# Reshaping a nanobody against a Geobacteraceae immunity protein

The target is the self-protective colicin-like immunity protein from Geobacteraceae, or possibly one domain of it: MELFEKLRAVALQQNLDNEFPSWLLAEVMTIADEPDLYEEKVHLIELLIDQIDNFDPYAGTGCFDTSVGAETIQSTIRRVLN

The starting binder is a 125-residue nanobody: EVQLVESGGGLVQPGGSLRLSCAASRFIDPYALQYWVRQAPGKGLEWVSEIIGNLGLIKYPDSVKGRFTISRDNAKNTLYLQMNSLRPEDTAVYYCAAHDPLLGYYDDGPPFQYRGQGTLVTVSS

Predicted complex (target, then binder):
């Protein structure tokens, strides 16, 4: 419960404040609104929260590849949905 | 699989209003991202509005903010764009589009999972 509420909150905040794509927000919300379906994937939910918290809309445009881009987040979402 | 059909375009004078409609051939889930894009003659696609109905999340770029209003009627399975205070630079073909995450189709990427044929809006005196 608390973990999925955190997922919802970080995705909404990043969408509002850091250009987190709305199409990714839509996908995250299908997970965050169904905690009973994904309760056995806590480690992936924790990873997803961390990735969204570190989302960089300019990933791949700088000299360093330590940032988290949309593709990485989408890949984690696919692992949760699988 | 989902067909989107835009309507409501036409010729209007500057300062006028138009309401565009986008009818979907089947129900689009409220978690879906739905949006309008436009393409002016000789230019690329420009985003003009988006909505995620379940979240009440609605966004506009500065170019149309305050003049355009997106809305949705779930009973009619229809997305709307109310355009007020129209300017010649709003002349474009307007497309509605959708990304429905519950259909699980990531192979085409976001956000043009579904897009209609477009409706022409011409703003000219």
């Amino acid at each position: 419960m608390e973990l999925f509420e955190k997922l919802r909150a970080v995705a909404l905040q990043q969408n509002l404040d850091n250009e987190f794509p709305s199409w990714l927000l839509a996908e995250v919300m299908t997970i965050a609104d169904e905690p009973d379906l994904y309760e056995e994937k806590v480690h992936l939910i924790e990873l997803l929260i961390d990735q969204i918290d570190n989302f960089d809309p300019y990933a791949g445009t700088g000299c360093f590849d330590t940032s988290v881009g949309a593709e990485t987040i989408q890949s984690t979402i696919r692992r949760v949905l699988n | 699989e989902v067909q989107l059909v835009e309507s409501g375009g036409g010729l209007v004078q500057p300062g006028g209003s138009l309401r565009l409609s986008c009818a979907a051939s089947r129900f689009i889930d409220p978690y879906a991202l739905q949006y309008w894009v436009r393409q002016a003659p000789g230019k690329g696609l420009e985003w003009v509005s988006e909505i995620i109905g379940n979240l009440g999340l609605i966004k506009y770029p500065d170019s149309v903010k305050g003049r355009f209003t997106i809305s949705r009627d779930n009973a009619k399975n229809t997305l709307y764009l109310q355009m007020n205070s129209l300017r010649p630079e709003d002349t474009a073909v307007y497309y509605c589009a959708a990304h429905d995450p519950l259909l699980g189709y990531y192979d085409d990427g976001p956000p043009f999972q579904y897009r209609g044929q477009g409706t022409l809006v011409t703003v000219s005196s």

The site is helical. Its center runs from target S22 to D33, where the nonpolar W23, L25, A26 and M29 mix with the polar E27 and T30. Target R8, L12, N15, R78 and L81 lie around it. Initially, the nanobody's CDR1 reaches both ends of the central stretch, CDR2 covers L25, A26 and M29, and CDR3 meets W23, E27 and T30.

Numbering is sequential along each chain and follows no antibody scheme. All structures and binding effects here are calculated, and would take experiments to confirm.

## 1. N54S and L55V

This pair of CDR2 swaps is computed to be favorable and becomes the current lead. Binder V55 keeps leucine's contact with target M29 but gives up L25, while S54 grazes M29 where asparagine had no stable partner. These contacts do not readily explain the gain.

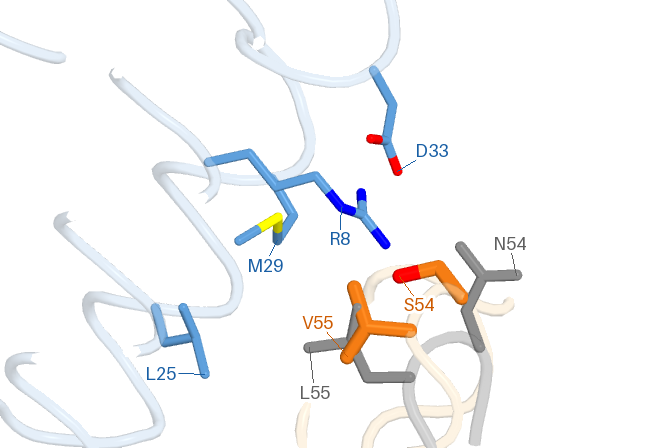
L55V and N54S near target R8, L25, M29 and D33, with old side chains gray, new ones orange and target residues blue. The close-ups each come from a single predicted structure, whose polar contacts are dashed; a bond that most other predictions lack is treated as absent in the text.

## 2. E50N

With E50N in CDR2, computed binding goes down sharply. Binder E50 hydrogen-bonds to target S22 in the lead, whereas this candidate cannot be placed reliably. Asparagine is shorter and neutral, so the bond probably needs glutamate's reach or charge. E50 stays.

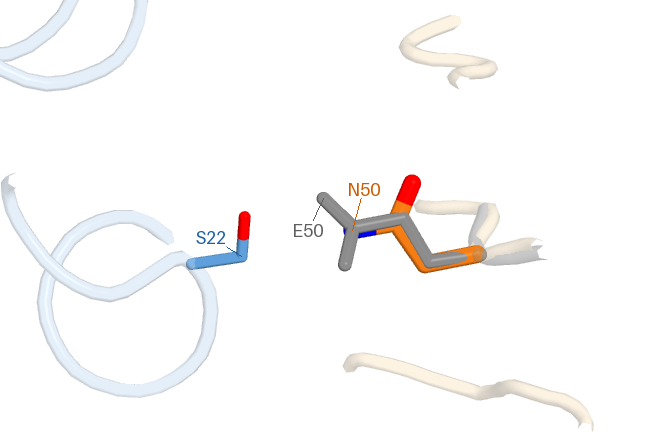
E50N beside target S22, with the variant laid onto the earlier design's pose.

## 3. H99Y and L102P

The calculation disfavors these CDR3 swaps, and the lead stands. Binder H99 lies against target W23 and hydrogen-bonds to E27, while L102 touches T30. The candidate's binding geometry is uncertain. Proline may distort the loop, but this comparison cannot separate the two swaps.

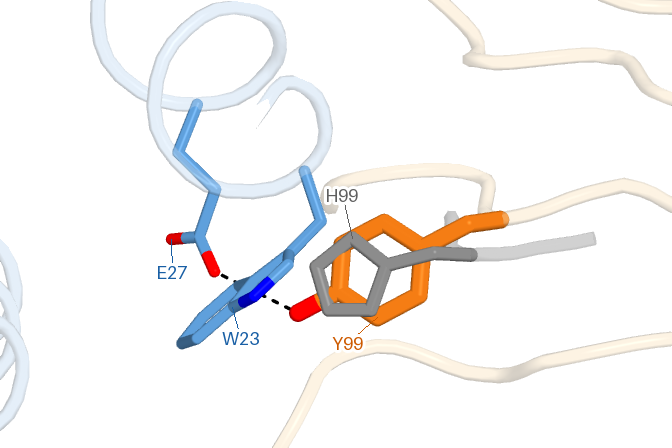
H99Y with target W23 and E27.

## 4. G53L, H99Y and Y105I

Computed binding goes up with this combination, and all three swaps carry forward. Binder Y99 preserves histidine's interactions and also rests against target E27. Meanwhile, I105 gives up Y105's hydrogen bond to E27 and its contacts with E27 and R78. Position 53 in CDR2 has no lasting partner before or after.

The larger ring at 99 may take over some of Y105's role, though no swap is isolated. Tyrosine can evidently be accommodated there, which casts suspicion on L102P in candidate 3.

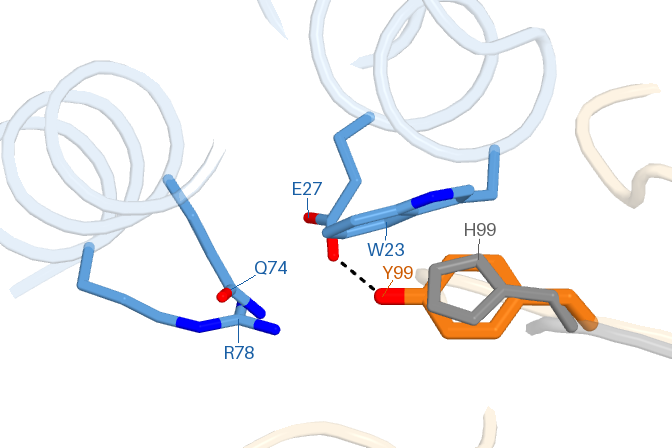
H99Y among target W23, E27, Q74 and R78.

## 5. P101L

On its own, P101L is computed to be unfavorable and is set aside. This CDR3 position still touches target E27 and T30 but trades A26 for L81, and binder K59 gains a hydrogen bond to the backbone of target N15. In this background, those gains may not repay the loss of proline's rigidity or its fit against A26.

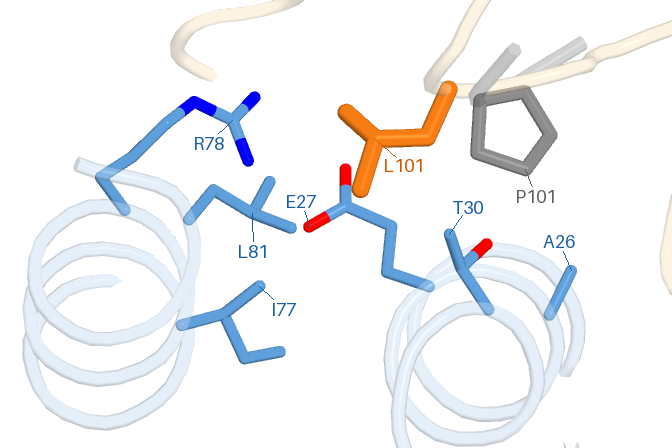
P101L with target A26, E27, T30 and L81.

## 6. Y31M and P111Y

Together these swaps lower computed binding, so neither is kept. In CDR1, M31 retains tyrosine's contacts with target M29 and T30 but loses D33, hydrogen bond included. In CDR3, position 111 shifts from target R78 to W23. Either change could account for the decline.

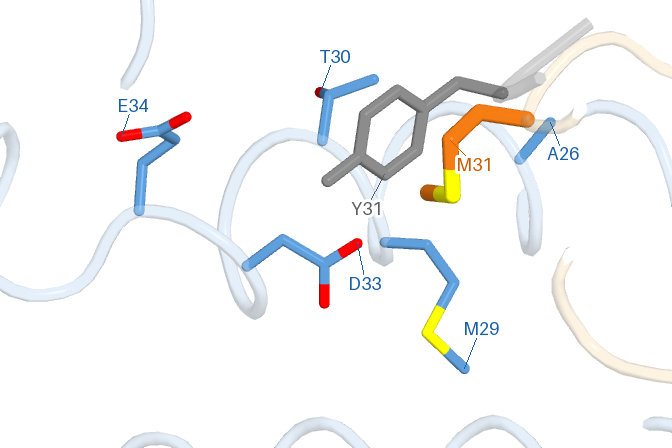
Y31M near target M29, T30 and D33.

## 7. P30L

P30L leaves computed binding essentially unchanged, and the lead keeps its proline. Neither side chain at this CDR1 position engages the target consistently. The bond from binder K59 to the target N15 backbone appears again, without evident benefit.

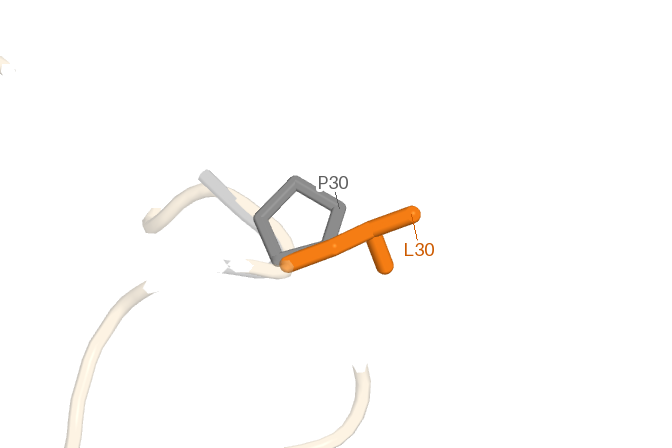
P30L, with no target residue close enough to draw.

## 8. D29S and G109D

This candidate is favored by the calculation and becomes the current lead. Neither position 29 in CDR1 nor 109 in CDR3 holds a target contact, before or after. Binder K59 gains the bond to the target N15 backbone, but it also did so in candidates 5 and 7, so the contacts leave the improvement unexplained.

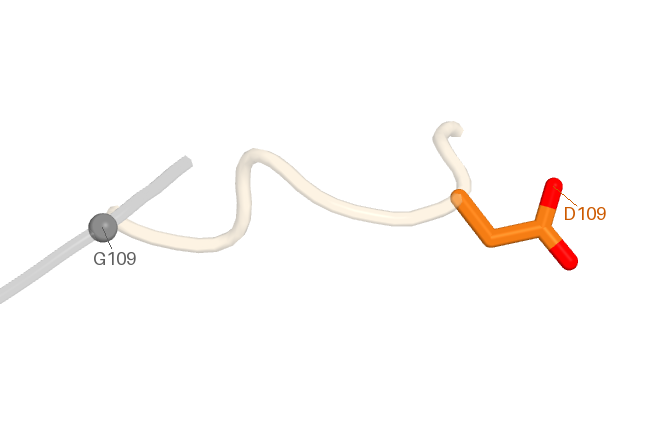
G109D, with the old binder laid onto the new pose and no target residue near enough to show.

## 9. V55S

Computed binding falls with V55S, and valine stays. Serine still touches target M29, but binder K59 loses its bond to the N15 backbone. A small hydroxyl side chain is plausibly a poorer neighbor for methionine than valine's branched hydrocarbon.

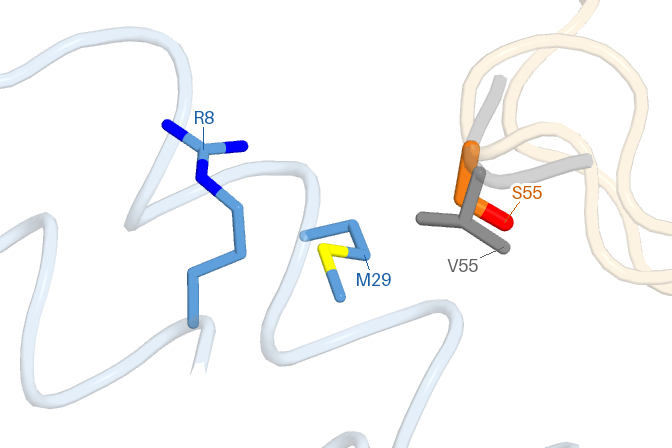
V55S beside target R8 and M29.

## 10. Y31S, P101L and Q113D

The calculation favors these three swaps, giving a new lead. Binder S31 keeps its contact with target M29 and hydrogen-bonds to T30 instead of D33. Binder S54 now bonds to D33 and, through its backbone, to target R8. L101 again trades target A26 for L81, binder P110 leaves W23, and position 113 remains out of steady contact.

Removing the bulky tyrosine may let CDR2 take over at D33. Since P101L alone was disfavored, either its effect depends on its neighbors or the other swaps outweigh its cost.

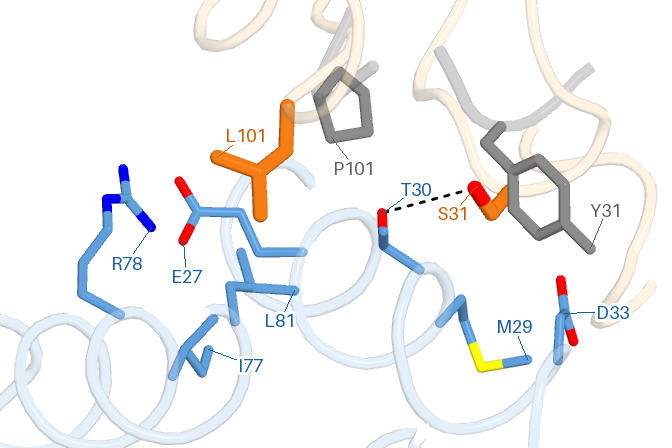
Y31S and P101L with target E27, M29, T30, D33 and L81.

## 11. S31D and L101W

This pair is computed to be strongly unfavorable and is dropped. Binder D31 loses serine's hydrogen bond to target T30 and brings a negative charge close to D33. W101 keeps leucine's partners and adds a bond to T30, but binder S54 loses its bond to D33 and L102 comes away from T30. Charge repulsion is a likely contributor, perhaps alongside crowding by tryptophan.

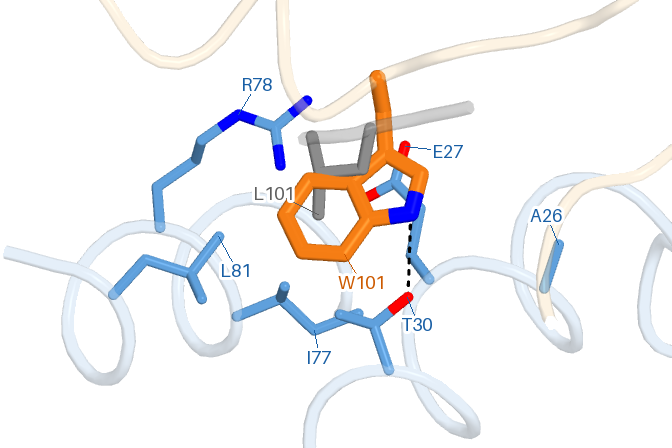
L101W among target A26, E27, T30 and L81.

## 12. L33F and Y99F

Computed binding drops steeply with these two phenylalanines, leaving the lead unchanged. In the lead, binder L33 sits against target S22 and W23, and Y99 against W23 and E27. No dependable arrangement emerges for the candidate. F33 may be too bulky, and F99 lacks the hydroxyl that can bond to E27.

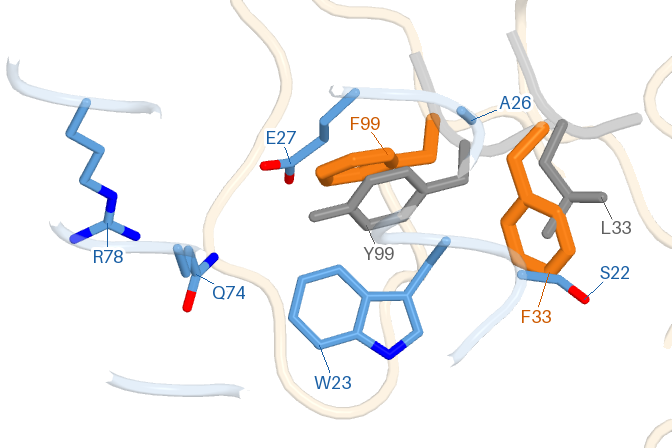
L33F and Y99F near target S22, W23, A26 and E27.

## 13. I52M, S54W and Y99N

The calculation heavily disfavors this trio, and it is discarded. Each swap replaces a working binder residue: I52 against target L25 and A26, S54 bonded to R8 and D33, and Y99 at W23 and E27. The new complex is too uncertain to read, but added bulk at 54 and a missing ring at 99 are both plausible costs.

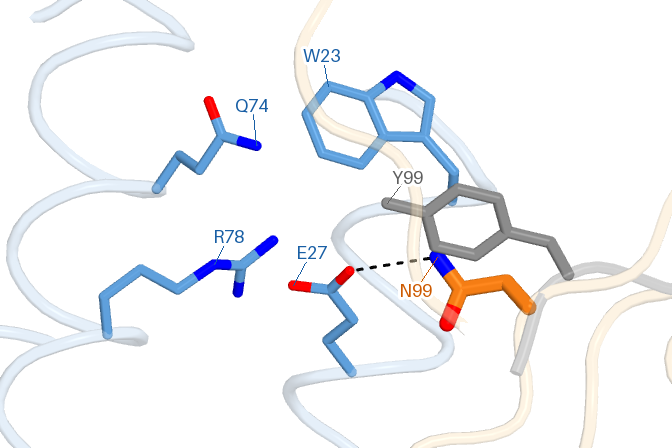
Y99N with target W23, E27, Q74 and R78.

## 14. V55F, Y99V and L101T

These swaps send computed binding far down, and none is retained. In the lead, binder V55 fits against target L12 and M29, Y99 against W23 and E27, and L101 against E27, T30 and L81. Phenylalanine may overfill the first spot while the shorter residues underfill the others, though there is no trustworthy placement to check this against.

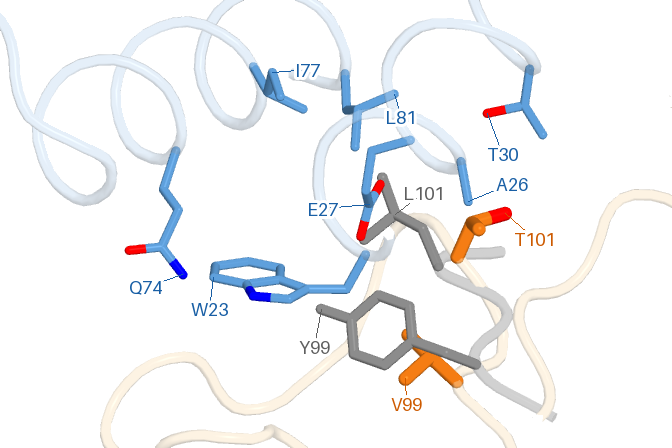
Y99V and L101T near target W23, E27, T30 and L81.

## 15. Y106E

Y106E is computed to be favorable and joins the current lead. Neither residue at this CDR3 position makes a persistent target contact, so direct interactions offer no explanation. An effect on loop conformation or longer-range electrostatics is possible.

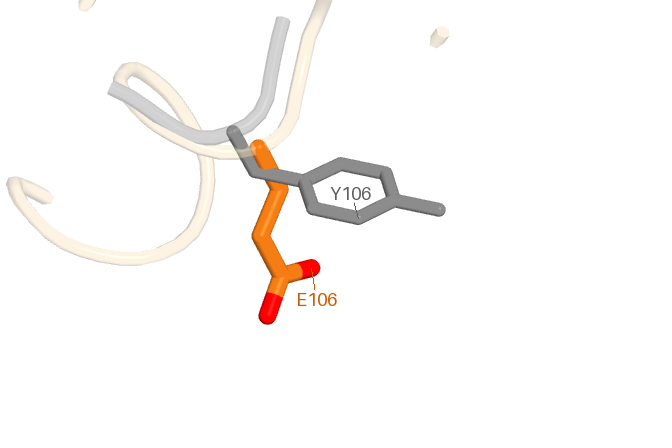
Y106E, with no target residue within drawing distance.

## 16. S54Q and L101Y

This candidate is strongly disfavored by the calculation and is not adopted. It enlarges both binder S54, which bonds to target R8 and D33, and L101, which meets E27, T30 and L81. Its position on the target is unresolved, but limited room at either site would fit the other large residues tried there.

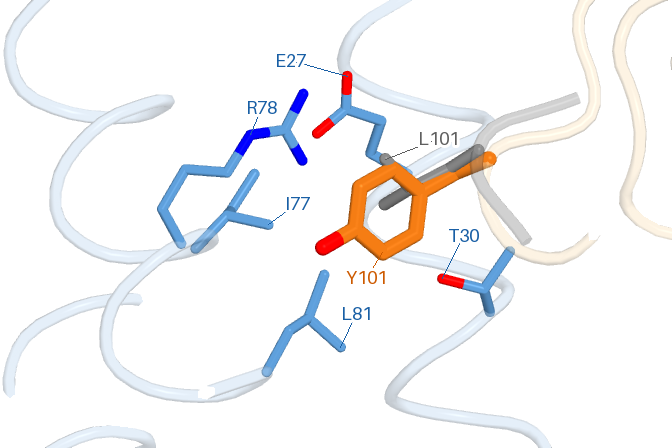
L101Y with target E27, T30, I77, R78 and L81.

## The resulting design

Candidate 15 is the best overall, with a confidently modelled interface and far better predicted binding than the start. It carries D29S, Y31S, G53L, N54S, L55V, H99Y, P101L, Y105I, Y106E, G109D and Q113D.

Its sequence is: EVQLVESGGGLVQPGGSLRLSCAASRFISPSALQYWVRQAPGKGLEWVSEIILSVGLIKYPDSVKGRFTISRDNAKNTLYLQMNSLRPEDTAVYYCAAYDLLLGIEDDDPPFDYRGQGTLVTVSS

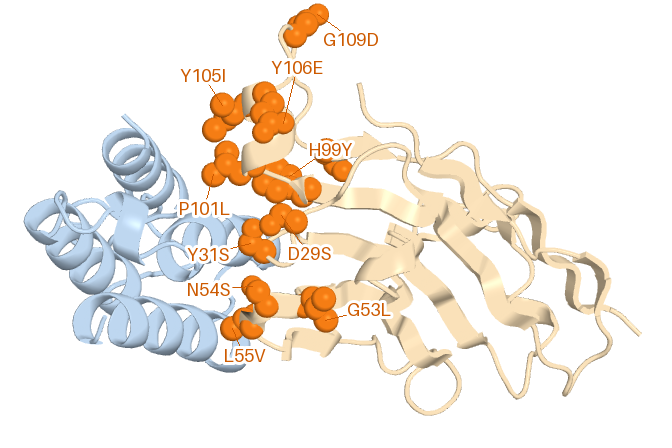
The final complex, with the target pale blue, the binder pale orange and side chains that differ from the start as orange spheres.

## What this target wants

The predictions favor moderately sized aliphatic side chains over the helical surface: binder L33 at target S22 and W23, I52 at L25 and A26, V55 at L12 and M29, and L101 and L102 around T30. Leucine at 101 is favored only alongside other swaps. At binder position 99, the preference appears to be an aromatic ring that can cover target W23 while donating a hydrogen bond to E27.

Around this core, the favored design uses long polar residues, E50 and K59, to reach target S22 and N15. Small serines complete it, with S31 bonding to target T30 and S54 to R8 and D33. Glutamate at binder 106 also helps computed binding, despite lacking a steady contact.

Single swaps argue against asparagine at binder 50 and serine at 55. Less directly, combined swaps argue against an acid at 31 beside target D33, proline at 102, loss of the hydrogen-bonding ring at 99, and bulky replacements at 33, 54, 55 or 101.